# Minibinder side chains at the surface of a Methylococcaceae STAS/SEC14 domain protein

A binder for this site must cover aromatic and aliphatic side chains while accommodating the acidic groups and glycine-rich loop beside them. Burying nonpolar surface is generally favorable, but polar atoms that lose their water need new partners. The target is a STAS/SEC14 domain-containing protein from Methylococcaceae, and the binder is an 86-residue helical miniprotein. None of these binders has been made or assayed; all structures and binding effects are predictions.

Target sequence: MSAKIISTTDGIVTIKITGLFTYPDQLALQNATIDLIPQQGKISVLSIYEDFQGWSKDDRWEDVSFQEKSDPYIKKMAIVGEEKWRELALMSVGAGFRGFPVAYFQTAELDKAKAWLMSE

Starting binder: EEDFFDEDLGYGFFAFFRSFFSFIQDLPDSTKQEALRAFKLFHKNIRNNRRSVRRDFIKLIEKIADDGFPEKAKKKAKKILEFLKQ

Predicted starting complex, target first:
Amino acid sequence: MSAKIISTTDGIVTIKITGLFTYPDQLALQNATIDLIPQQGKISVLSIYEDFQGWSKDDRWEDVSFQEKSDPYIKKMAIVGEEKWRELALMSVGAGFRGFPVAYFQTAELDKAKAWLMSE
Amino acid sequence: EEDFFDEDLGYGFFAFFRSFFSFIQDLPDSTKQEALRAFKLFHKNIRNNRRSVRRDFIKLIEKIADDGFPEKAKKKAKKILEFLKQ
């Protein structure tokens, strides 16, 4: 399993993605997030890429129906990873076209990402 | 740069970006890098709707739709063109 929720404190759901991110990993994260929203209300998301190898080939990445339903419950999203993944990561999450702001931070900028998520 | 959300327009573009993301996985490496560069320019300038950037992006997708690529990639390129030309 290459994707895990590693923290849910302070209204921030922190996800670590290691290696290759697969569509089944996306589904598992979606299911876990559904269970958290009733407990925490509106959440912020922090995704951390570790030894990231990109996304598996899967036609199901085109399906955004869950995101359409979950977005009202998301306040902000930050992604932390190597610079080479910035454009693909922003594409994969629809940055600029979601109901909340999305920002990408380099691996050395984890503290800046956390501060940004806590800011107004 | 603050992003403005337009619900009617935004999820159409989100679905388009996910289709494009899936699409580039089927491209040869040189074409994939060209597509990513074009996307980077398109994404940076989408709020400004710069005609030359949009036109160059459409031309790249049309090339892929018509020329020497796997049928799966051609089919996806045609869907992307349909969305962009609405």
């Amino acid at each position: 399993m290459s994707a895990k929720i590693i923290s849910t404190t302070d209204g921030i759901v922190t996800i670590k993605i290691t290696g290759l991110f697969t569509y089944p990993d996306q589904l598992a994260l979606q299911n876990a997030t559904i269970d958290l929203i009733p407990q925490q209300g509106k959440i912020s998301v922090l995704s951390i890429y570790e030894d990231f190898q990109g996304w598996s080939k899967d036609d199901r990445w085109e399906d955004v129906s869950f995101q359409e339903k979950s977005d009202p419950y998301i306040k902000k999203m930050a992604i932390v990873g190597e610079e080479k993944w910035r454009e693909l990561a922003l594409m994969s999450v629809g940055a600029g076209f979601r109901g909340f702001p999305v920002a990408y931070f380099q691996t050395a900028e984890l503290d800046k990402a956390k501060a940004w998520l806590m800011s107004e | 740069e603050e992003d403005f959300f337009d619900e009617d327009l935004g999820y159409g573009f989100f679905a388009f970006f996910r289709s494009f993301f899936s699409f580039i996985q089927d491209l040869p490496d040189s074409t994939k890098q060209e597509a990513l560069r074009a996307f980077k320019l398109f994404h940076k300038n989408i709020r400004n709707n710069r005609r030359s950037v949009r036109r160059d992006f459409i031309k790249l997708i049309e090339k892929i739709a018509d020329d020497g690529f796997p049928e799966k990639a051609k089919k996806k390129a045609k869907k992307i063109l349909e969305f962009l030309k609405q």

Each step applies several swaps to the working design, the best so far, and is compared with it. Swaps always refer to binder residues.

## The N-terminal loop and the helices facing target F97

Step 1, F5M+F20W, is predicted to be harmless. In the binder's N-terminal loop, F5 lies against target F97, R98 and G99, whereas methionine finds no lasting partner. Position 20 in helix 1 makes no stable contact with either ring. The loop contact appears dispensable, and the starting binder remains the working design.

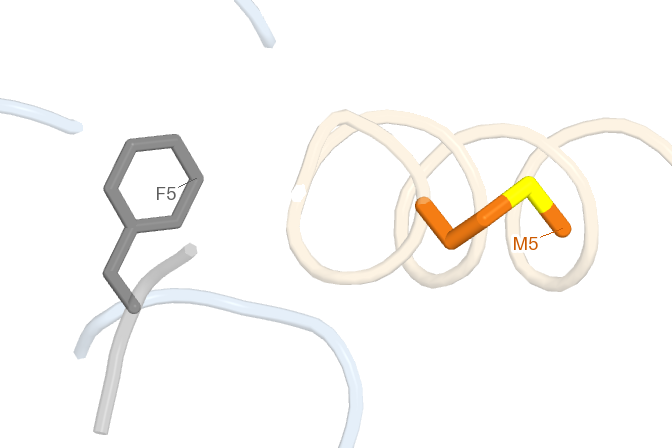
F5M, with the old binder laid onto the new pose and no target residue near enough to draw; close-ups show old side chains in gray, new ones in orange and target residues in blue. Here and below, any dashes link polar atoms that lie close in one sampled model; a bond that most other predictions lack is treated as absent in the text.

In step 2, D3T+H43E is predicted to be neutral. Binder H43, in helix 2, hydrogen-bonds to the backbone of target A95, which glutamate only grazes. Loop position 3 stays off the target. A new salt bridge from binder K79 to target E62 may offset the loss. Neither swap is kept.

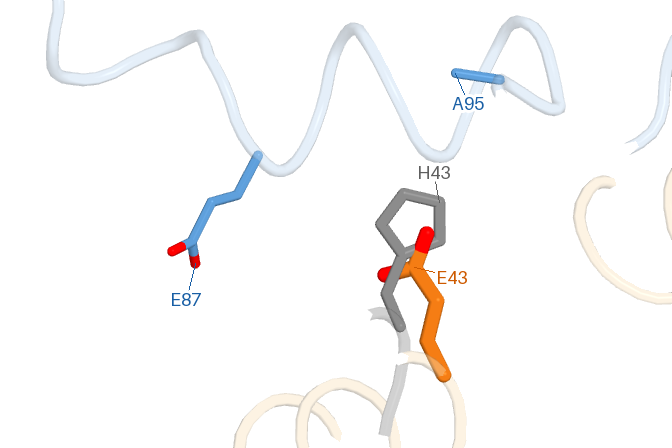
H43E beside target E87 and A95.

D3S+F17P, step 3, is predicted to be harmful. Binder F17 rests on target F97, but the variant has no reliable pose in which to compare contacts. Proline removes the ring and a backbone NH within helix 1, making it a likelier cause than the loop swap. The pair is dropped.

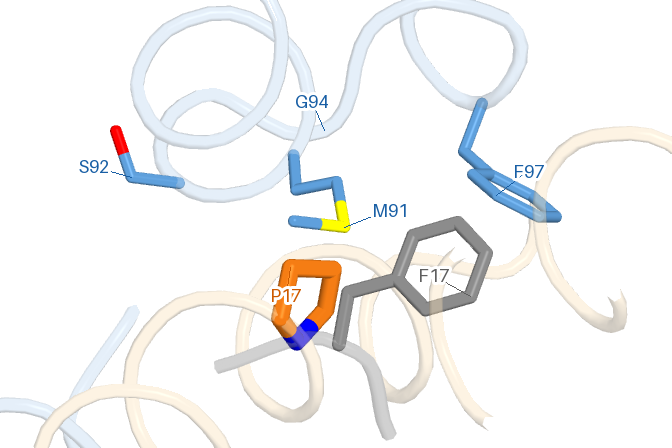
F17P with target M91, S92, G94 and F97.

## The helical face around target W61, M91 and F97

Step 4 combines R18S+F21A+I24L+F42I and is predicted to be very helpful. Binder S18 preserves arginine's hydrogen bonds to the backbone of target W61 and S92 with far less bulk. A21 still meets target M91 and S92, giving up the ring's contacts with W55 and L88. Binder L24 settles on target L88 and M91, where isoleucine only brushed L88, and I42 in helix 2 newly reaches target F97.

Binder A15 also comes against target E62 and V64, and binder S19 against target W61. Smaller side chains may let helix 1 sit closer, although no swap can be credited alone. This becomes the working design.

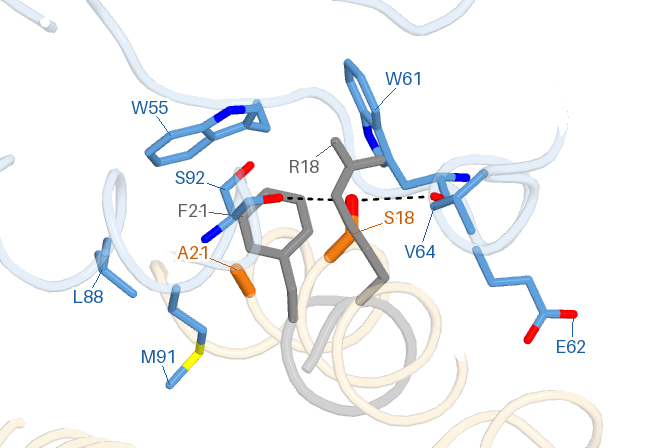
R18S and F21A among target W55, W61, L88, M91 and S92.

The prediction for step 5, F17N+F23M, is strongly harmful. Binder F17 now spans target M91 and F97, whereas asparagine reaches only M91. Further along helix 1, F23 lies on target K57 and D58, but methionine merely skims K57. Both swaps remove aromatic cover, a plausible cost, and both are discarded.

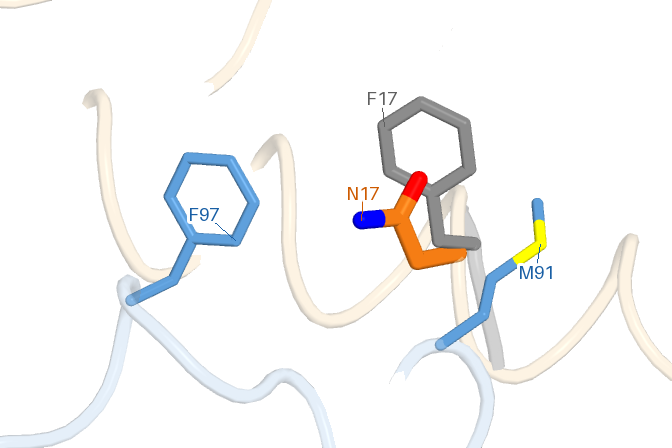
F17N next to target M91 and F97.

K40H+I46Y, in step 6, is predicted to be helpful. In helix 2, K40 forms a salt bridge with target E87, while histidine has no steady partner in this model. Y46 takes over isoleucine's contact with target F97. Its broader face may suit that ring better, though the contacts do not settle the cause. Both swaps enter the working design.

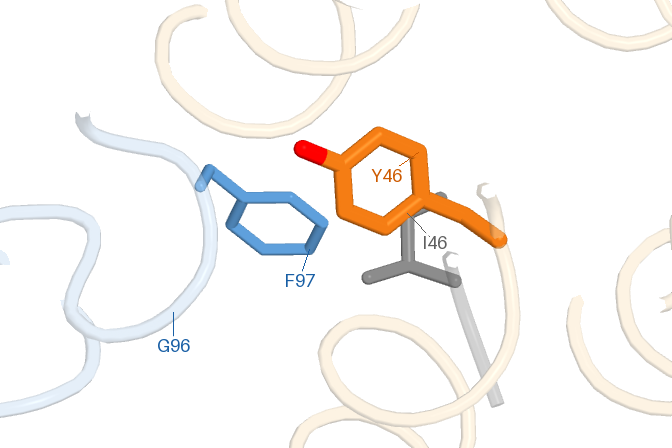
I46Y beside target G96 and F97.

## Helix 1 and the patch around target V64 and D71

Step 7, F14I+L24R+Q25M+D26L, is predicted to be severely harmful and is not kept. No dependable pose emerges. In the working design, binder F14 nestles among target V64, Q67, V93, G94 and R98, and L24 covers a nonpolar patch ill-suited to arginine. Binder Q25 hydrogen-bonds to the backbone of target W55, and D26 pairs with target K57. Methionine and leucine cannot reproduce those polar interactions, so any of the swaps could contribute.

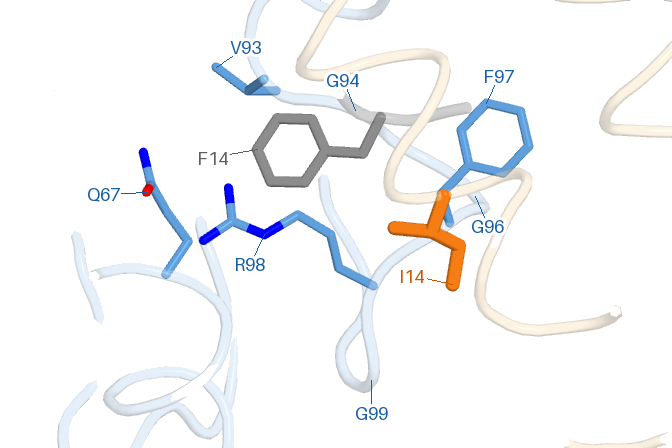
F14I, laid onto the earlier design's pose, with target Q67, V93, G94 and R98.

For step 8, Y11F+S18Q+D66E+K76L is predicted to be very harmful. Binder F11 stays against target E68 and D71 but lacks the hydroxyl that bonds to D71. Q18 keeps the backbone bond to target W61 and loses the one to S92. Binder L76, in helix 4, presses a nonpolar group on target E62, while loop position 66 stays clear. Lost hydrogen bonds may explain the result, and the set is rejected.

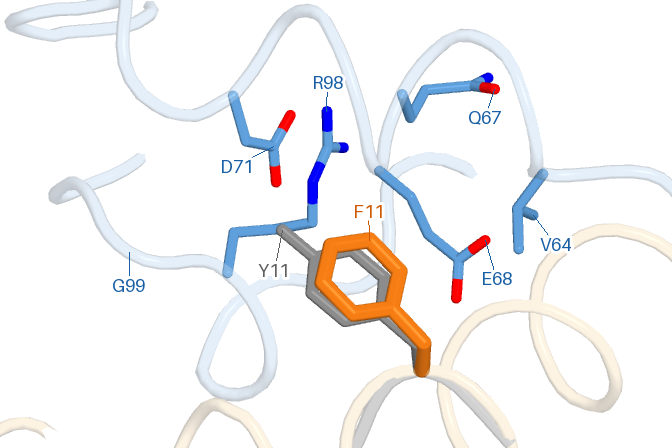
Y11F facing target Q67, E68 and D71.

Y11L+F14V+Q25E+K76Q, step 9, is also predicted to be strongly harmful and is set aside. Its pose is too uncertain to interpret. The swaps remove the binder's rings at 11 and 14 together and put a charge where Q25 meets target W55. Binder K76 hardly reaches target E62, so its replacement seems less important.

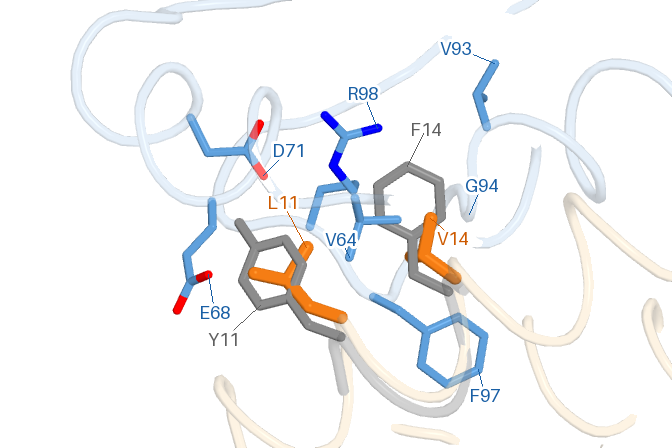
F14V and Y11L near target V64, E68, D71 and V93.

In step 10, G10M+F14N+A15Y+F20I is predicted to be highly harmful. Binder N14 trades phenylalanine's broad packing for a hydrogen bond to target Q67. Y15 bonds to target E62 but leaves V64, M10 gains target F97, and I20 remains on target M91. Binder Y11 loses its hold on target E68 and D71, suggesting that this end of the helix shifts. Nothing is carried forward.

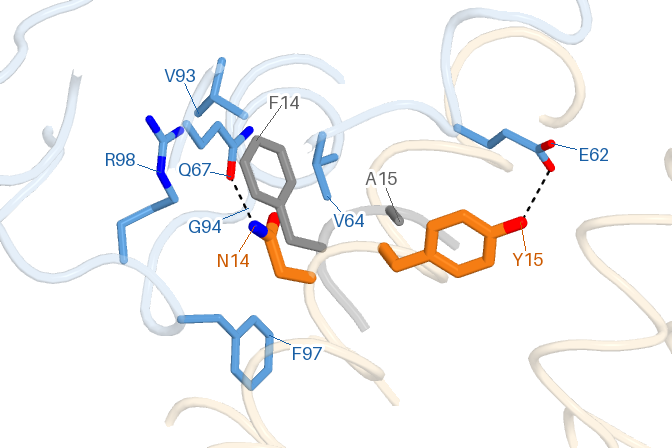
F14N and A15Y with target E62, V64 and Q67.

Step 11, F13L+F14I+F23K+L36A, is predicted to be very harmful. Binder I14 touches target V64, G94, F97 and R98 but misses Q67 and V93; a short branched chain probably fills this space less well than a ring. Binder L13 and A36 retain target F97 and E87, respectively, and position 23 remains marginal. The working design is unchanged.

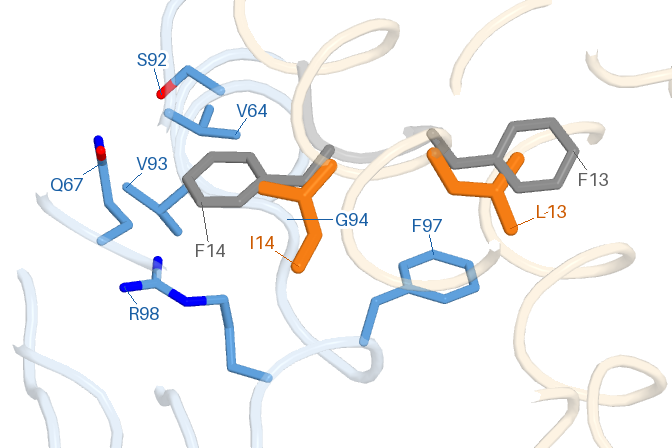
F14I and F13L with target V64, Q67, V93 and F97.

## Target M91 and the glycine-rich loop

The step 12 pair, G10D+F17T, is predicted to be strongly harmful and is dropped. Binder T17 hydrogen-bonds to the backbone of target M91 but, like asparagine earlier, leaves F97. D10 scarcely meets target F97, and binder D8 now lies near the like-charged target E68. Lost nonpolar cover and repulsion may both contribute.

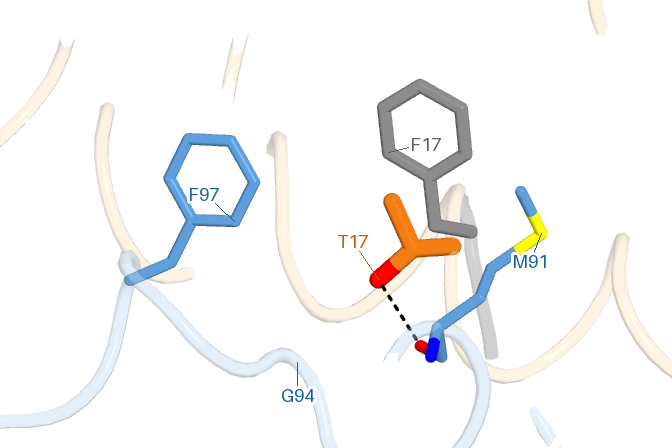
F17T near target M91, G94 and F97.

Step 13, F39Y+Y46Q, is predicted to be harmful. Binder F39 lies on target L90, M91 and F97; tyrosine replaces the L90 packing with backbone hydrogen bonds to L90 and A95. Binder Q46 bonds to the backbone of target G96 and still touches F97, while binder F17 loses that ring. The new bonds may not repay the desolvation and lost packing. Neither swap stays.

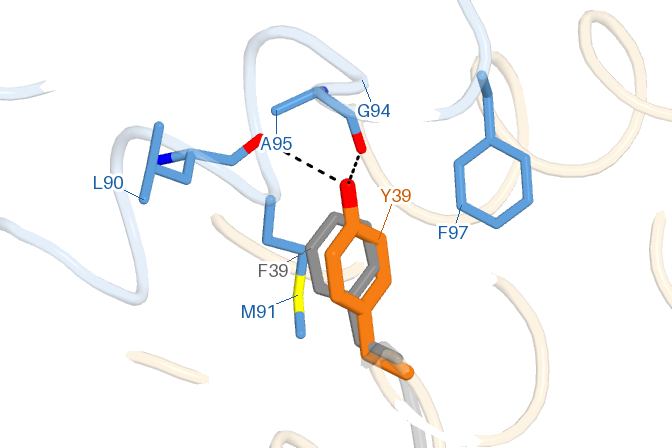
F39Y among target L90, M91, A95 and F97.

## Helix 1 along target W55 to E62

F13L+S19N+L24F+D26E, step 14, is predicted to be harmful. Binder N19 exchanges target W61 for D59, and F24 keeps target L88 but loses M91. Binder L13 and E26 preserve their predecessors' contacts. Since binder Q25 also lets go of target W55, added bulk may be displacing the helix. The set is discarded.

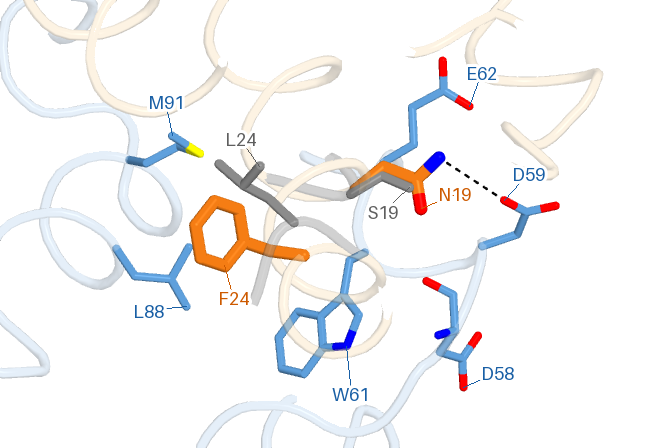
S19N and L24F with target D59, W61, E62, L88 and M91.

Step 15 introduces F13L+S18N+F20E+R47G, predicted to be severely harmful. Binder N18, like glutamine, bonds to the backbone of target W61 but not S92. E20 puts a charge where a ring covered target M91, and almost loses that contact. Binder L13 stays on target F97, and loop position 47 has no partner. The changes at 18 and 20 are the likelier causes; none is retained.

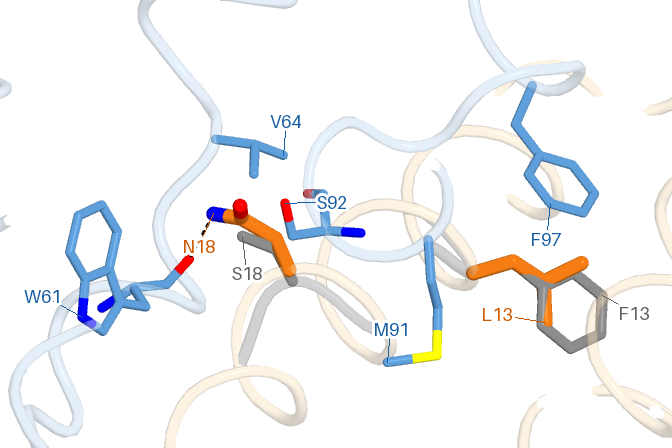
S18N and F13L beside target W61, V64, S92 and F97.

In step 16, S22F+L36N+F39I+P70N is predicted to be very harmful, and no trustworthy pose results. Binder S22 sits lightly against target W55 through D58 and W61, where phenylalanine may not fit. Helix 2 also loses L36 beside target E87 and the F39 ring, while a binder loop loses its proline near target D59. These effects cannot be separated, and the variant is dropped.

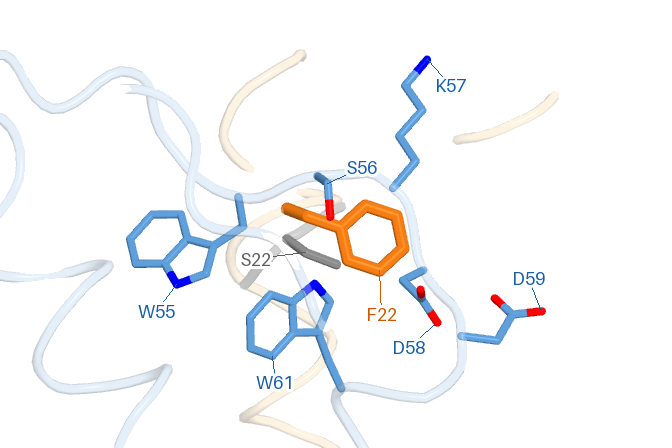
S22F against target W55, S56, K57, D58 and W61.

## Polar contacts with target E62, D71 and A95

Step 17, G10Q+Y11F+H43Q+P70S, is predicted to be strongly harmful. Binder Q10 and Q43 gain backbone hydrogen bonds to target F97 and A95, respectively, but F11 again lacks the bond to target D71. Binder S70 drifts from target D59, and K76 replaces K72 as the binder's salt-bridge partner for target E62. The missing hydroxyl is one suspect, and the set is not adopted.

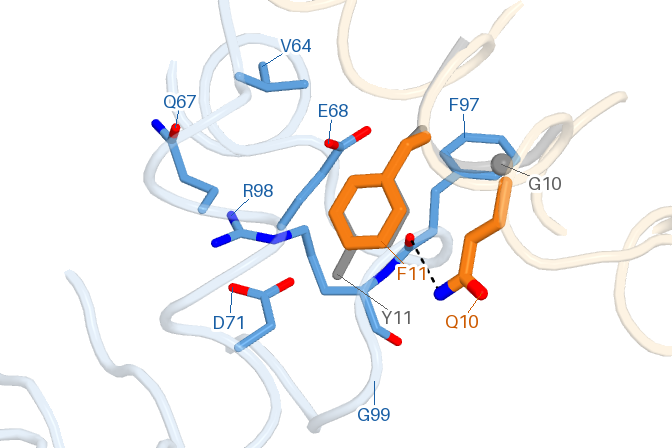
Y11F and G10Q with target E68, D71 and F97.

The prediction for Y11L+S22A, step 18, is very harmful. Binder L11 touches target V64 and E68 but loses D71 entirely. A22 keeps most of serine's glancing contacts, and binder K76 again takes target E62 from K72. Every replacement of Y11 has accompanied a large predicted loss, which implicates the tyrosine without isolating it. Both swaps are rejected.

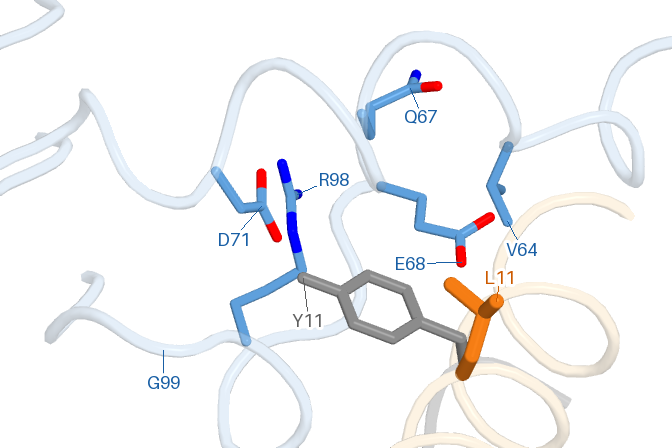
Y11L near target V64, E68 and D71.

Step 19, A15S+H43Q, is predicted to be helpful. Binder S15 retains alanine's contact with target V64 and adds a hydrogen bond to the E62 backbone. Q43 keeps histidine's packing on target G96 and F97 while bonding to the A95 backbone, and binder Y46 gains a bond to the G96 backbone. These additions preserve the surrounding packing, which may explain the benefit. H43Q also appeared in step 17, so it does not ensure a gain. Both swaps are kept.

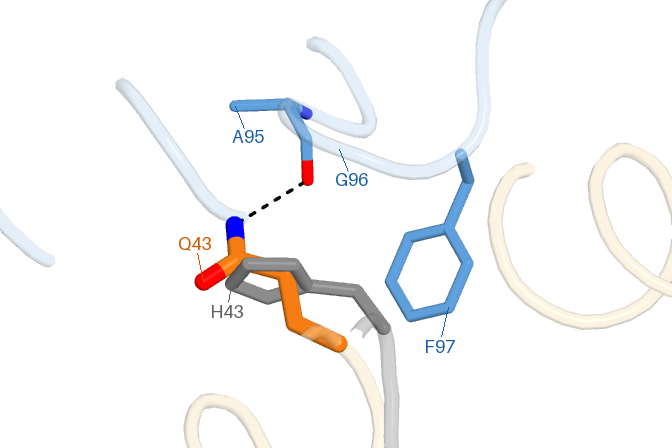
H43Q beside target A95, G96 and F97.

## What the site asks of a binder

The best design carries R18S+F21A+I24L+F42I, K40H+I46Y and A15S+H43Q. It is predicted to bind far better than the starting binder, with a confidently modelled interface.

Final binder: EEDFFDEDLGYGFFSFFSSFASFLQDLPDSTKQEALRAFHLIQKNYRNNRRSVRRDFIKLIEKIADDGFPEKAKKKAKKILEFLKQ

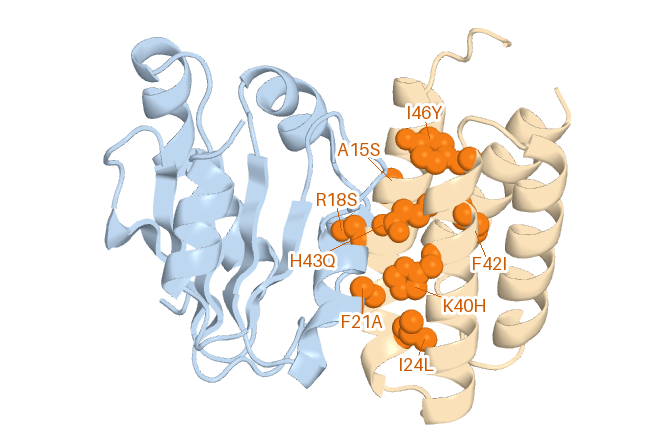
The final complex, with the target in pale blue, the binder in pale orange and side chains that differ from the start as orange spheres.

Because swaps came in groups, preferences at single positions are inferences. The predictions favor aromatic side chains on binder helix 1: Y11 offering its hydroxyl to target D71, F14 between target V64 and V93, and F17 across target M91 and F97. Binder F13, F39, I42 and Y46 further enclose target F97, while binder F20 and L24 cover target M91.

Along target W61, E62 and S92, the models favor small binder residues: serine at 15, 18, 19 and 22, and alanine at 21. Favored polar contacts often reach the target's backbone, as binder S15, S18, Q25, Q43 and Y46 do. Binder D26 and K72 complement target K57 and E62.

The predictions argue against proline within helix 1, removing the hydroxyl at 11, shrinking the rings at 14 or 17, crowding positions 19 and 22, and placing charges against target M91. Added hydrogen bonds appear most useful when they leave the nonpolar packing intact.